Scientist: The target is the putative HhH-GPD family protein from Actinoplanes, possibly one domain of it.
Target sequence: MTFSLPIPAEANALLDRDPLAVLLGLVLDQQITMEKAFTSPLVLAQRLGHEPTATELADFDPEALLEIFATPPALHRFPKAMATRVQEVCRVIADQYDGDVAALWRDVPTGAELYRRIFALPGFGKQKAQIYVALLGKQAGVAPAGWREAAGGYGEAGAYRSVADIVDDESLAKVREYKKAVKAAAKAAKA
Starting design, a nanobody: QVQLVESGGGLVQAGDSLRLSCAASGLTFSRDGAGWFRQAPGREREFVASIMLSGSTSYGTDSVKGRFAISRDNAKNTMYLQMNSLKPEDTAVYYCAAISTRGGRRGKIYWGQGTQVTVSS

Here is the predicted structure of the unmutated complex.
Amino acid sequence: MTFSLPIPAEANALLDRDPLAVLLGLVLDQQITMEKAFTSPLVLAQRLGHEPTATELADFDPEALLEIFATPPALHRFPKAMATRVQEVCRVIADQYDGDVAALWRDVPTGAELYRRIFALPGFGKQKAQIYVALLGKQAGVAPAGWREAAGGYGEAGAYRSVADIVDDESLAKVREYKKAVKAAAKAAKA
Amino acid sequence: QVQLVESGGGLVQAGDSLRLSCAASGLTFSRDGAGWFRQAPGREREFVASIMLSGSTSYGTDSVKGRFAISRDNAKNTMYLQMNSLKPEDTAVYYCAAISTRGGRRGKIYWGQGTQVTVSS
Repeated sequence: MTFSLPIPAEANALLDRDPLAVLLGLVLDQQITMEKAFTSPLVLAQRLGHEPTATELADFDPEALLEIFATPPALHRFPKAMATRVQEVCRVIADQYDGDVAALWRDVPTGAELYRRIFALPGFGKQKAQIYVALLGKQAGVAPAGWREAAGGYGEAGAYRSVADIVDDESLAKVREYKKAVKAAAKAAKA
Repeated sequence: QVQLVESGGGLVQAGDSLRLSCAASGLTFSRDGAGWFRQAPGREREFVASIMLSGSTSYGTDSVKGRFAISRDNAKNTMYLQMNSLKPEDTAVYYCAAISTRGGRRGKIYWGQGTQVTVSS
């Protein structure tokens, strides 16, 4: 993977080499900035003193993990809920994928099956699952048959809709404009 | 029995330096995560610094970075926080913490009793 988010270089480097860090960034990418969500996996590793495995996080003492998430500067705006969700997701990876996040896409026959596996993860709704499929296809070369269709609008070539499309400052700006427009449209629809 | 014992705190003037020490028994800093936290009166405890097994260090805020330096001595099983150019806002109880991810059990965090640092202007 090649990440060029507006975050410290060390945080981008972790995302490039560690599928678990990417998965955790996607879990945390709600109700905080994308920059914070994708930096927090590095901060978690720094607080643990090493880069964790999914099995380690799944088995971690929940109260101790909450302490790590919640101690200022906190890893998320809602540290208890997010620490719990991280453990729930990591439990699925540990139990169903032998602790290996890359097993989600290893030998997967179609984009539809990849989407189905991701959608089954705790806290992954349609949008987040489509974004993860798009990220894997666009930046990781994980392109099973039909992956662009399975990612919906996020799979579209040349689009600027999600973290999957961020490769420089220009693409970041375009993605931010898209997200702002979507948020404004959603707010207008509720009115 | 994990024990973490901080020392080296005290009353100093702004601009002074202090070196905090944390001696550990029941775990080793060469194998377990380690760091420093602090709590000022009326505030919640906050992260100050950590050192990874690789020797890589991190700091909680830009105001701490460049003034504070975390290190460890694996032979003495002791972690240090060198605090330079101290400011009144650094006044707090400083806690040593160890994060154990080893053993046949859950990962846990262990706390020392704390050492008071007071910086007068």
Every structure and every binding effect discussed here is computed, and none has been measured.

Scientist: The first round makes three swaps in the starting design, our first template: S58→T + I99→F + R106→S. Numbers run straight along each chain. What do the predictions say?

Colleague: Together they are predicted to be very harmful, so the template stays as it is. In the template, S58 in CDR2 rests against the target's Q46. In CDR3, I99 sits against L48 and F60 of the target, and R106 forms a salt bridge with its D61. With the swaps, the model no longer settles on a placement. Losing R106's positive charge probably contributes, but the three effects can't be separated.

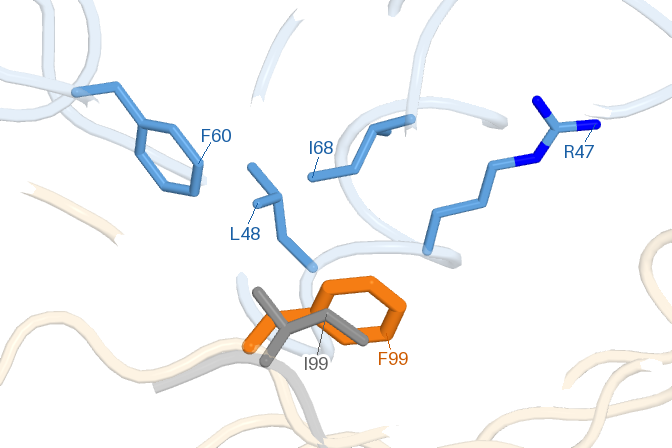
I99→F in close-up, with the old side chain in gray, the new one in orange and target residues R47, L48, F60 and I68 in blue. Here and below, any dashes link polar atoms that lie close in one sampled model; the description keeps to bonds found in a majority of the models.

Scientist: Next, on the same template: T101→A + R106→N + I109→T, all in CDR3.

Colleague: Predicted affinity is much lower, and nothing is carried forward. T101 lies against the target's E56, R106 pairs with D61, and I109 covers A64 and E67. No reliable pose remains to show what replaces those contacts. Asparagine is polar but uncharged, so it can't keep the salt bridge. That is a likely factor, though only one of three changes.

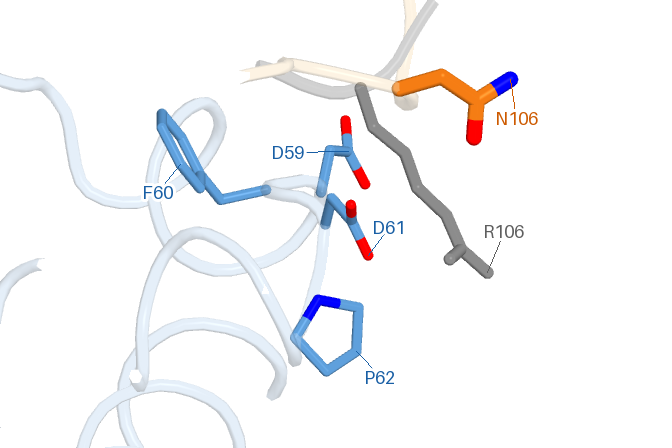
R106→N laid onto the earlier design's pose, near target residues D59, F60, D61 and P62.

Scientist: Now a single swap in CDR2: S58→A.

Colleague: This one is predicted to be helpful, and A58 joins the template. The alanine still rests on the target's Q46, and nearby M52 now also reaches A45. S58 showed no hydrogen bond to the target, so the swap gives up no visible polar contact. A small, nonpolar side chain seems to suit this spot.

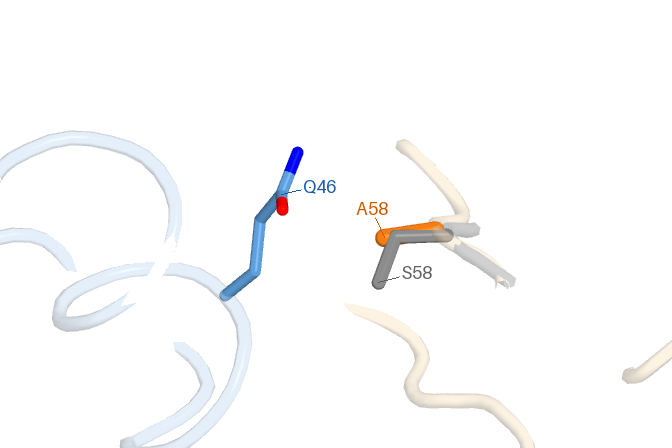
S58→A in close-up, beside target residue Q46.

Scientist: With A58 in place, the next round is G33→R + S50→Y + L53→Y.

Colleague: Predicted affinity decreases greatly, so the template keeps G33, S50 and L53. G33, in CDR1, lies close to the target's L48 and G49. In CDR2, the S50 side chain hydrogen-bonds to the backbone of Q46, while L53 bonds through its own backbone to G49 and touches H50. The variant has no dependable pose. Three much larger side chains may simply not fit here, but the round can't say which one matters most.

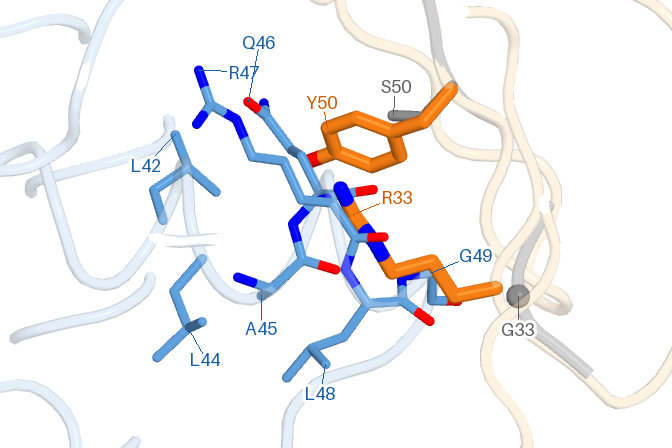
G33→R and S50→Y laid onto the earlier design's pose, near target residues including L44, Q46, R47, L48 and G49.

Scientist: What about A34→S, in CDR1?

Colleague: It is predicted to be harmless, with affinity about unchanged, and the template keeps A34. Neither the alanine nor the serine holds a lasting contact with the target. A small polar change away from the interface would be expected to matter little.

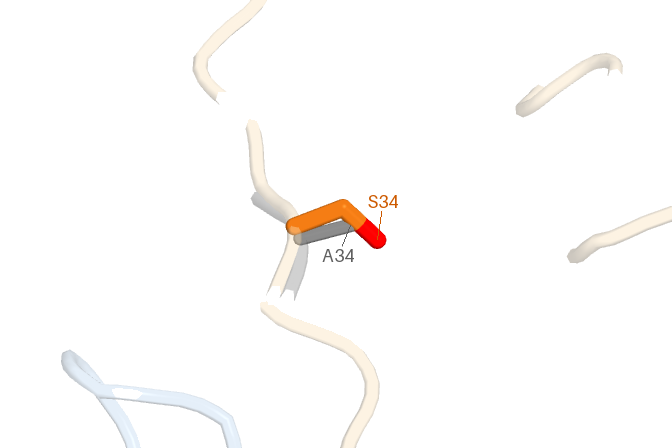
A34→S in close-up, where no target residue is close enough to be drawn.

Scientist: Back to CDR3, with I109→V alone.

Colleague: The swap is predicted to be harmful, so I109 stays. The isoleucine packs against A64, E67 and I68 of the target, and the variant's pose is too uncertain to show what valine does instead. Valine is just as greasy but slightly smaller, so it may fill this patch less well.

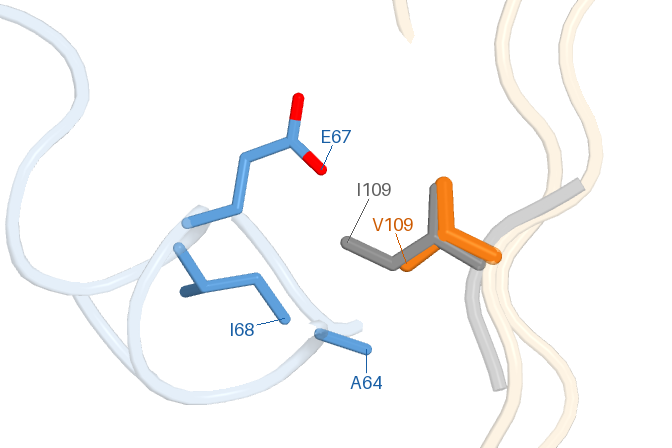
I109→V in close-up, near target residues A64, E67 and I68.

Scientist: And I99→L, also alone?

Colleague: Predicted affinity is far lower, and the template keeps I99. That residue sits on the target's L48 and F60. Leucine has the same size and the same nonpolar character, yet the model loses its confident placement. The contacts don't explain so large a drop.

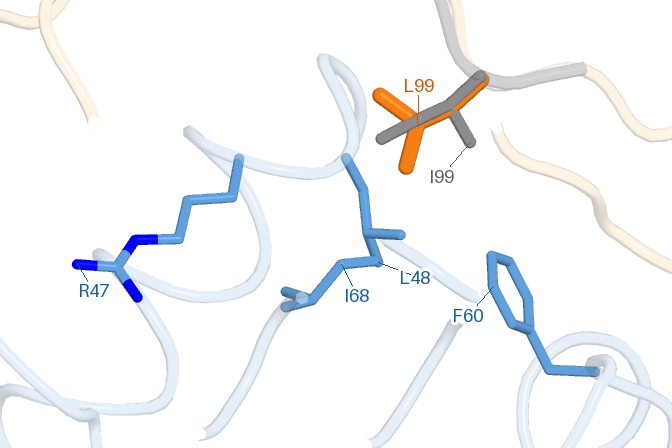
I99→L in close-up, near target residues R47, L48, F60 and I68.

Scientist: The following round joins D32→N in CDR1 with two CDR3 swaps: D32→N + S100→R + K108→L.

Colleague: Predicted affinity increases, and all three swaps enter the template. Neither residue 32 nor residue 100 has a steady contact with the target, before or after. K108 only grazed F60, whereas L108 packs against D61. Elsewhere, T101 now hydrogen-bonds to the target's H50, and R106 shows its salt bridge with D61. The new contact makes L108 a plausible contributor, but no variant isolates it, so the credit stays shared.

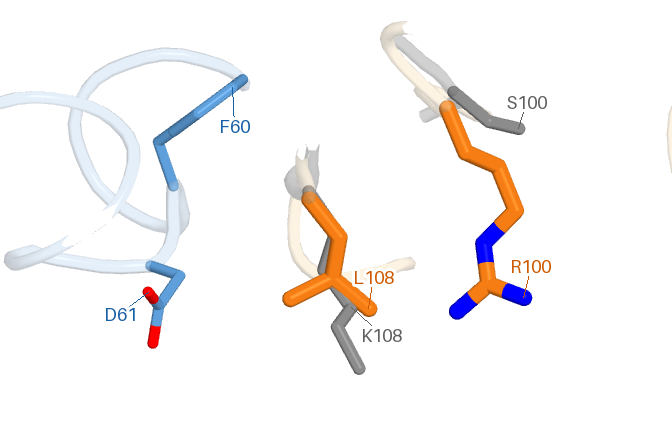
K108→L and S100→R in close-up, near target residues F60 and D61.

Scientist: On that updated template, R106→I.

Colleague: This is predicted to be very harmful, so the arginine stays. I106 still touches the target's D61, but the salt bridge is gone, and so is the contact with F60. Isoleucine carries no charge to answer the aspartate, which probably accounts for much of the loss. Here R106 is changed alone, so the effect belongs to this position.

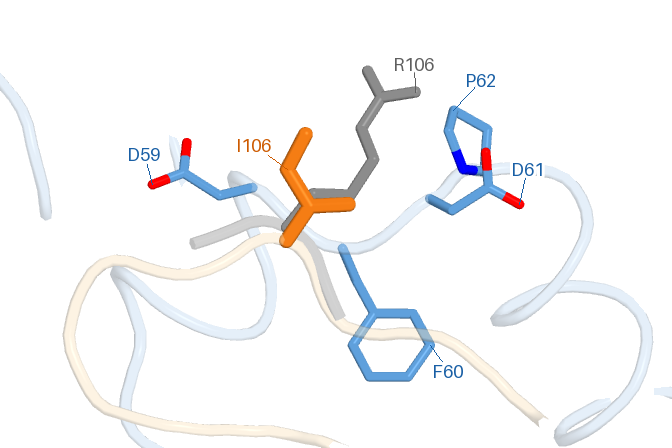
R106→I in close-up, near target residues D59, F60, D61 and P62.

Scientist: Then I99→T.

Colleague: Predicted affinity is lower, and I99 is kept. The threonine gains a hydrogen bond to the backbone of the target's L48 and still packs on that residue, but it gives up F60. R106 also loses its contact with F60, and I109 loses E67. Threonine is smaller and more polar, so the new bond may not repay the lost greasy contact.

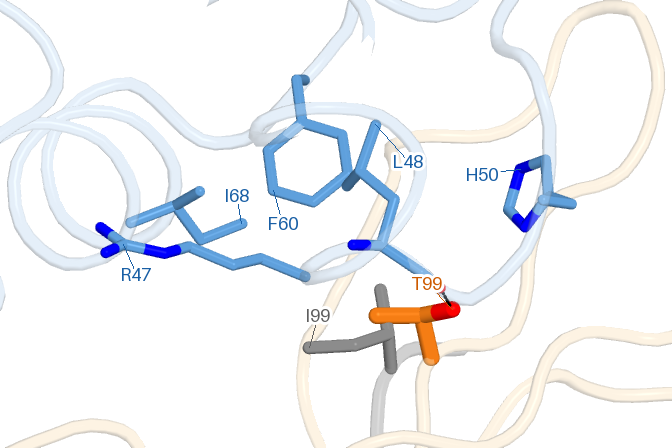
I99→T in close-up, near target residues R47, L48, H50, F60 and I68.

Scientist: In CDR2, L53→Q.

Colleague: The swap is predicted to be harmful, and the template keeps L53. The backbone hydrogen bond to the target's G49 survives, and Q53 even packs on H50. Meanwhile T101, over in CDR3, loses its hydrogen bond to H50 and its contact with F60. The glutamine may be disturbing how H50 is shared, though that is only an inference.

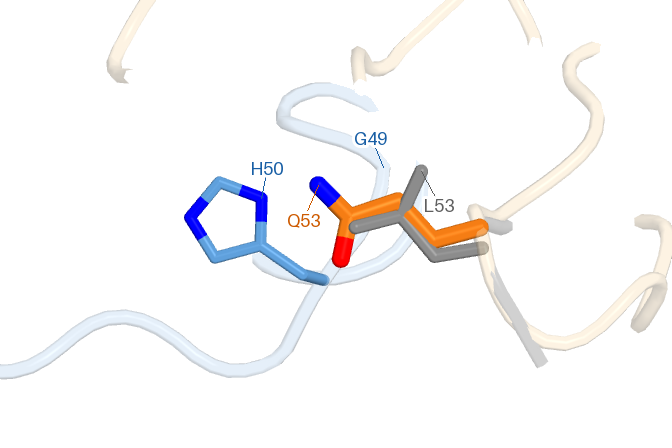
L53→Q in close-up, near target residues G49 and H50.

Scientist: Three together next: G33→N + S50→I + T101→D.

Colleague: Predicted affinity drops sharply, so none of them is kept. The template has G33 close to L48 and G49, S50 bonded to the backbone of Q46, and T101 bonded to H50 while touching F60. The variant gives no trustworthy pose. An aspartate at 101 would put a negative charge in the neighborhood of the target's E56, which may be unfavorable, but the blame can't be divided.

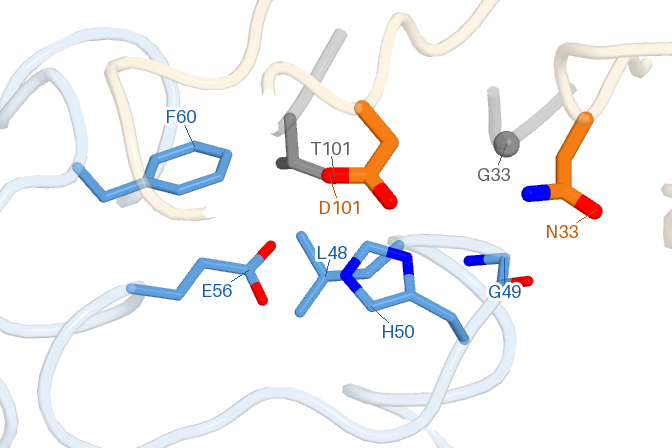
T101→D and G33→N in close-up, near target residues L48, G49, H50, E56 and F60.

Scientist: And S50→I by itself?

Colleague: It is predicted to be harmful, and S50 remains. The isoleucine packs on the target's Q46 and R47, and T101 picks up a contact with L48. What disappears is the side chain's hydrogen bond to the backbone of Q46, which a nonpolar residue can't make. The extra packing apparently doesn't make up for it.

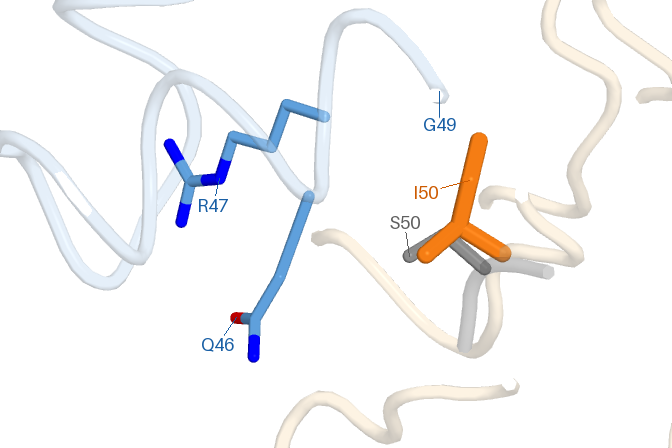
S50→I in close-up, near target residues Q46, R47 and G49.

Scientist: Now T101→S, in CDR3.

Colleague: Predicted affinity is much higher, and S101 enters the template. The hydrogen bond moves from the target's H50 to its E56, and the serine packs on E56 and F60. Serine keeps the hydroxyl but is smaller, which may let it settle better against E56. That is only a partial explanation, because R106 loses its contact with F60 and I109 loses E67 in the same model. A tally of contacts would not have foretold this gain.

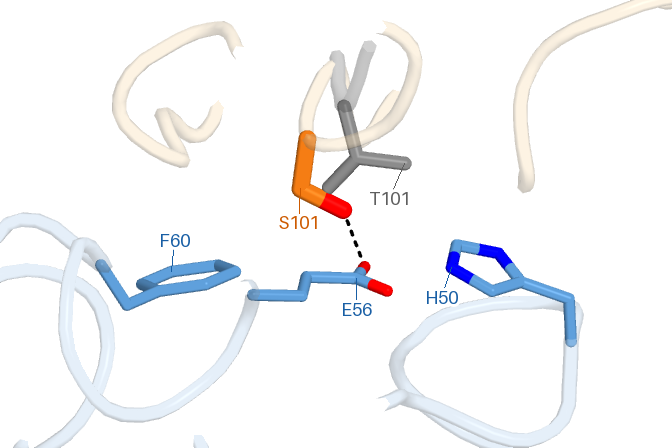
T101→S in close-up, near target residues H50, E56 and F60.

Scientist: With S101 in the template, the next round is S50→A + I99→L + R102→H.

Colleague: The combination is predicted to be very harmful, and the template is unchanged. S50 bonds to the backbone of Q46, I99 covers L48 and F60, and R102, in CDR3, packs on the target's H50. No firm pose survives. Alanine can't make serine's side-chain hydrogen bond, and I99→L was already harmful alone, so R102→H can't be judged from this.

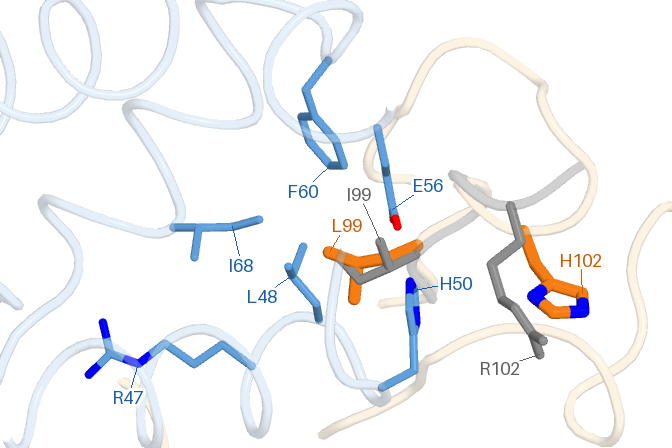
I99→L and R102→H in close-up, near target residues including L48, H50, E56 and F60.

Scientist: Another three: S50→T + R102→T + I109→P.

Colleague: Predicted affinity is again far lower, so S50, R102 and I109 all stay. I109 packs on A64 and I68 in this template, and the other two hold the contacts just described. The variant's placement is unresolved. Proline is a rigid residue that may not suit this stretch of CDR3, but its share of the loss is unknown.

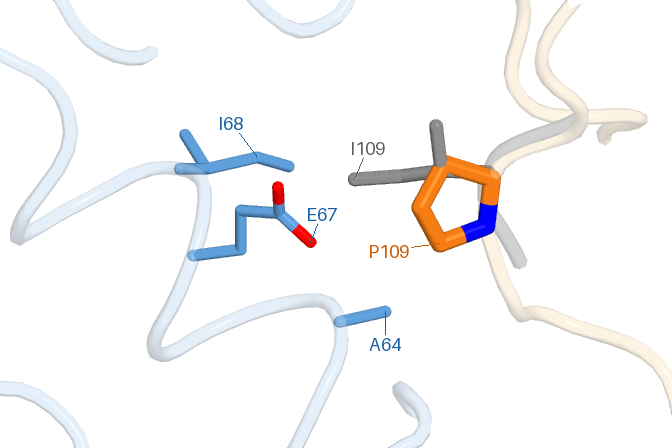
I109→P laid onto the earlier design's pose, near target residues A64, E67 and I68.

Scientist: Next, M52→Y + S56→R in CDR2, plus S101→H in CDR3.

Colleague: These are predicted to be very harmful together, and none is adopted. M52 packs across A45, Q46, G49 and H50, S56 just brushes E10, and S101 holds E56 and F60. With the swaps, the model finds no convincing pose. All three new side chains are bulky, so crowding is a reasonable suspicion. An arginine near E10 sounds attractive on charge, but it isn't tested alone.

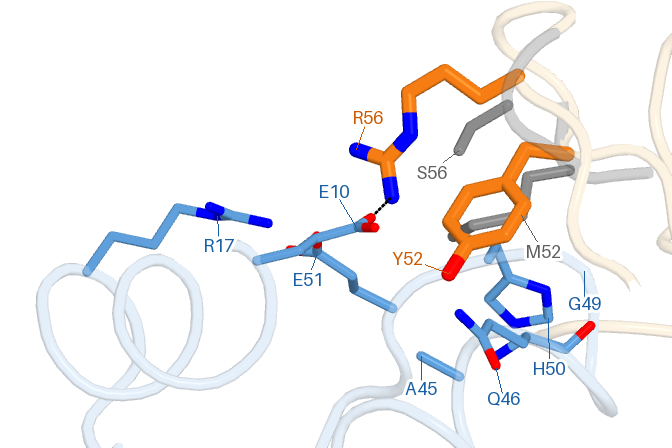
M52→Y and S56→R in close-up, near target residues including E10, A45, Q46, G49 and H50.

Scientist: And L53→V + S101→A + G107→I?

Colleague: Predicted affinity falls a long way, and the template stands. L53 and G107 each make a backbone hydrogen bond to the target, to G49 and D61 respectively, while S101 bonds to E56 through its side chain. The variant has no reliable pose. Alanine can't replace the serine's hydrogen bond, and isoleucine adds bulk where glycine had none. Either could matter, but the round doesn't separate them.

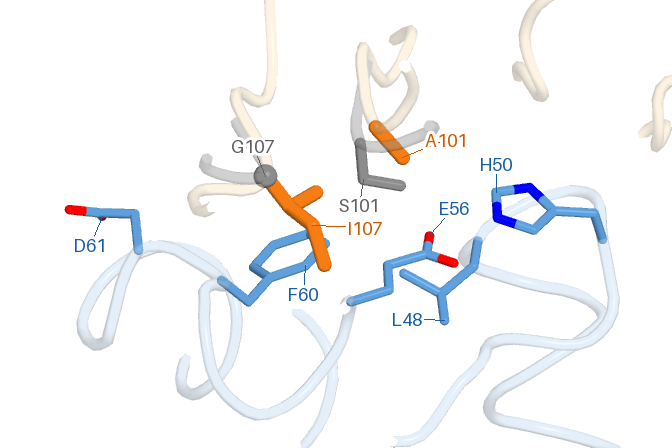
G107→I and S101→A laid onto the earlier design's pose, near target residues L48, H50, E56, F60 and D61.

Scientist: So which design is the overall best?

Colleague: It is the template from the T101→S round, which carries D32→N, S58→A, S100→R, T101→S and K108→L. Its predicted affinity is much higher than the starting design's.
Final design: QVQLVESGGGLVQAGDSLRLSCAASGLTFSRNGAGWFRQAPGREREFVASIMLSGSTAYGTDSVKGRFAISRDNAKNTMYLQMNSLKPEDTAVYYCAAIRSRGGRRGLIYWGQGTQVTVSS

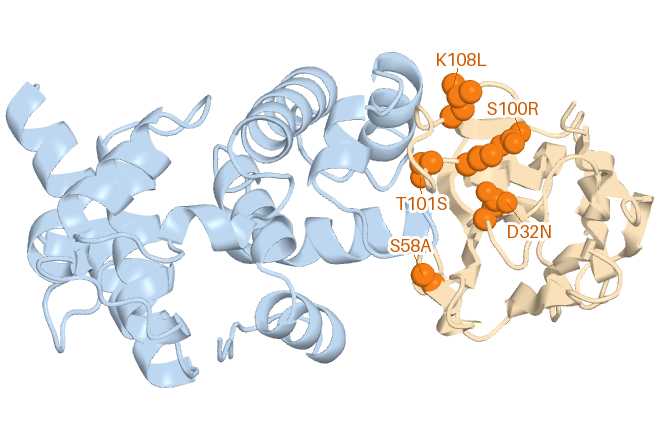
The whole final complex, with the target in pale blue, the binder in pale orange and the side chains that differ from the start as orange spheres.

Scientist: What, then, does this target want from a binder?

Colleague: The predictions favor a positive charge at 106, facing the target's D61. Every replacement tried there does badly, and isoleucine does so alone. They also favor isoleucine at 99, over L48 and F60, and at 109, over A64 and I68. Even close relatives lose ground at both: leucine at 99 and valine at 109.

Scientist: And the smaller positions?

Colleague: Serine is favored at 101, beside E56 and F60, and at 50, where its side chain bonds to the backbone of Q46. Alanine is favored at 58. L53 is best left alone, since glutamine is harmful there by itself. Leucine at 108 looks good against D61, but it arrived with two other swaps. Bulk at 33, 52 or 107 looks risky, though those swaps were only seen in combinations, as were the changes to R102.

Scientist: Does the framework matter?

Colleague: In the final model it does. F37 packs on T71, E44 and E46 on P72, F47 on R47, and W111 on E67, while R45 forms a salt bridge with E67. None of these was varied, so keeping them is the cautious choice. Overall, the predictions favor a snug, greasy CDR3 with one well-placed arginine and small hydroxyl side chains at 50 and 101. They warn against losing that charge, and against judging a swap by how many contacts it gains.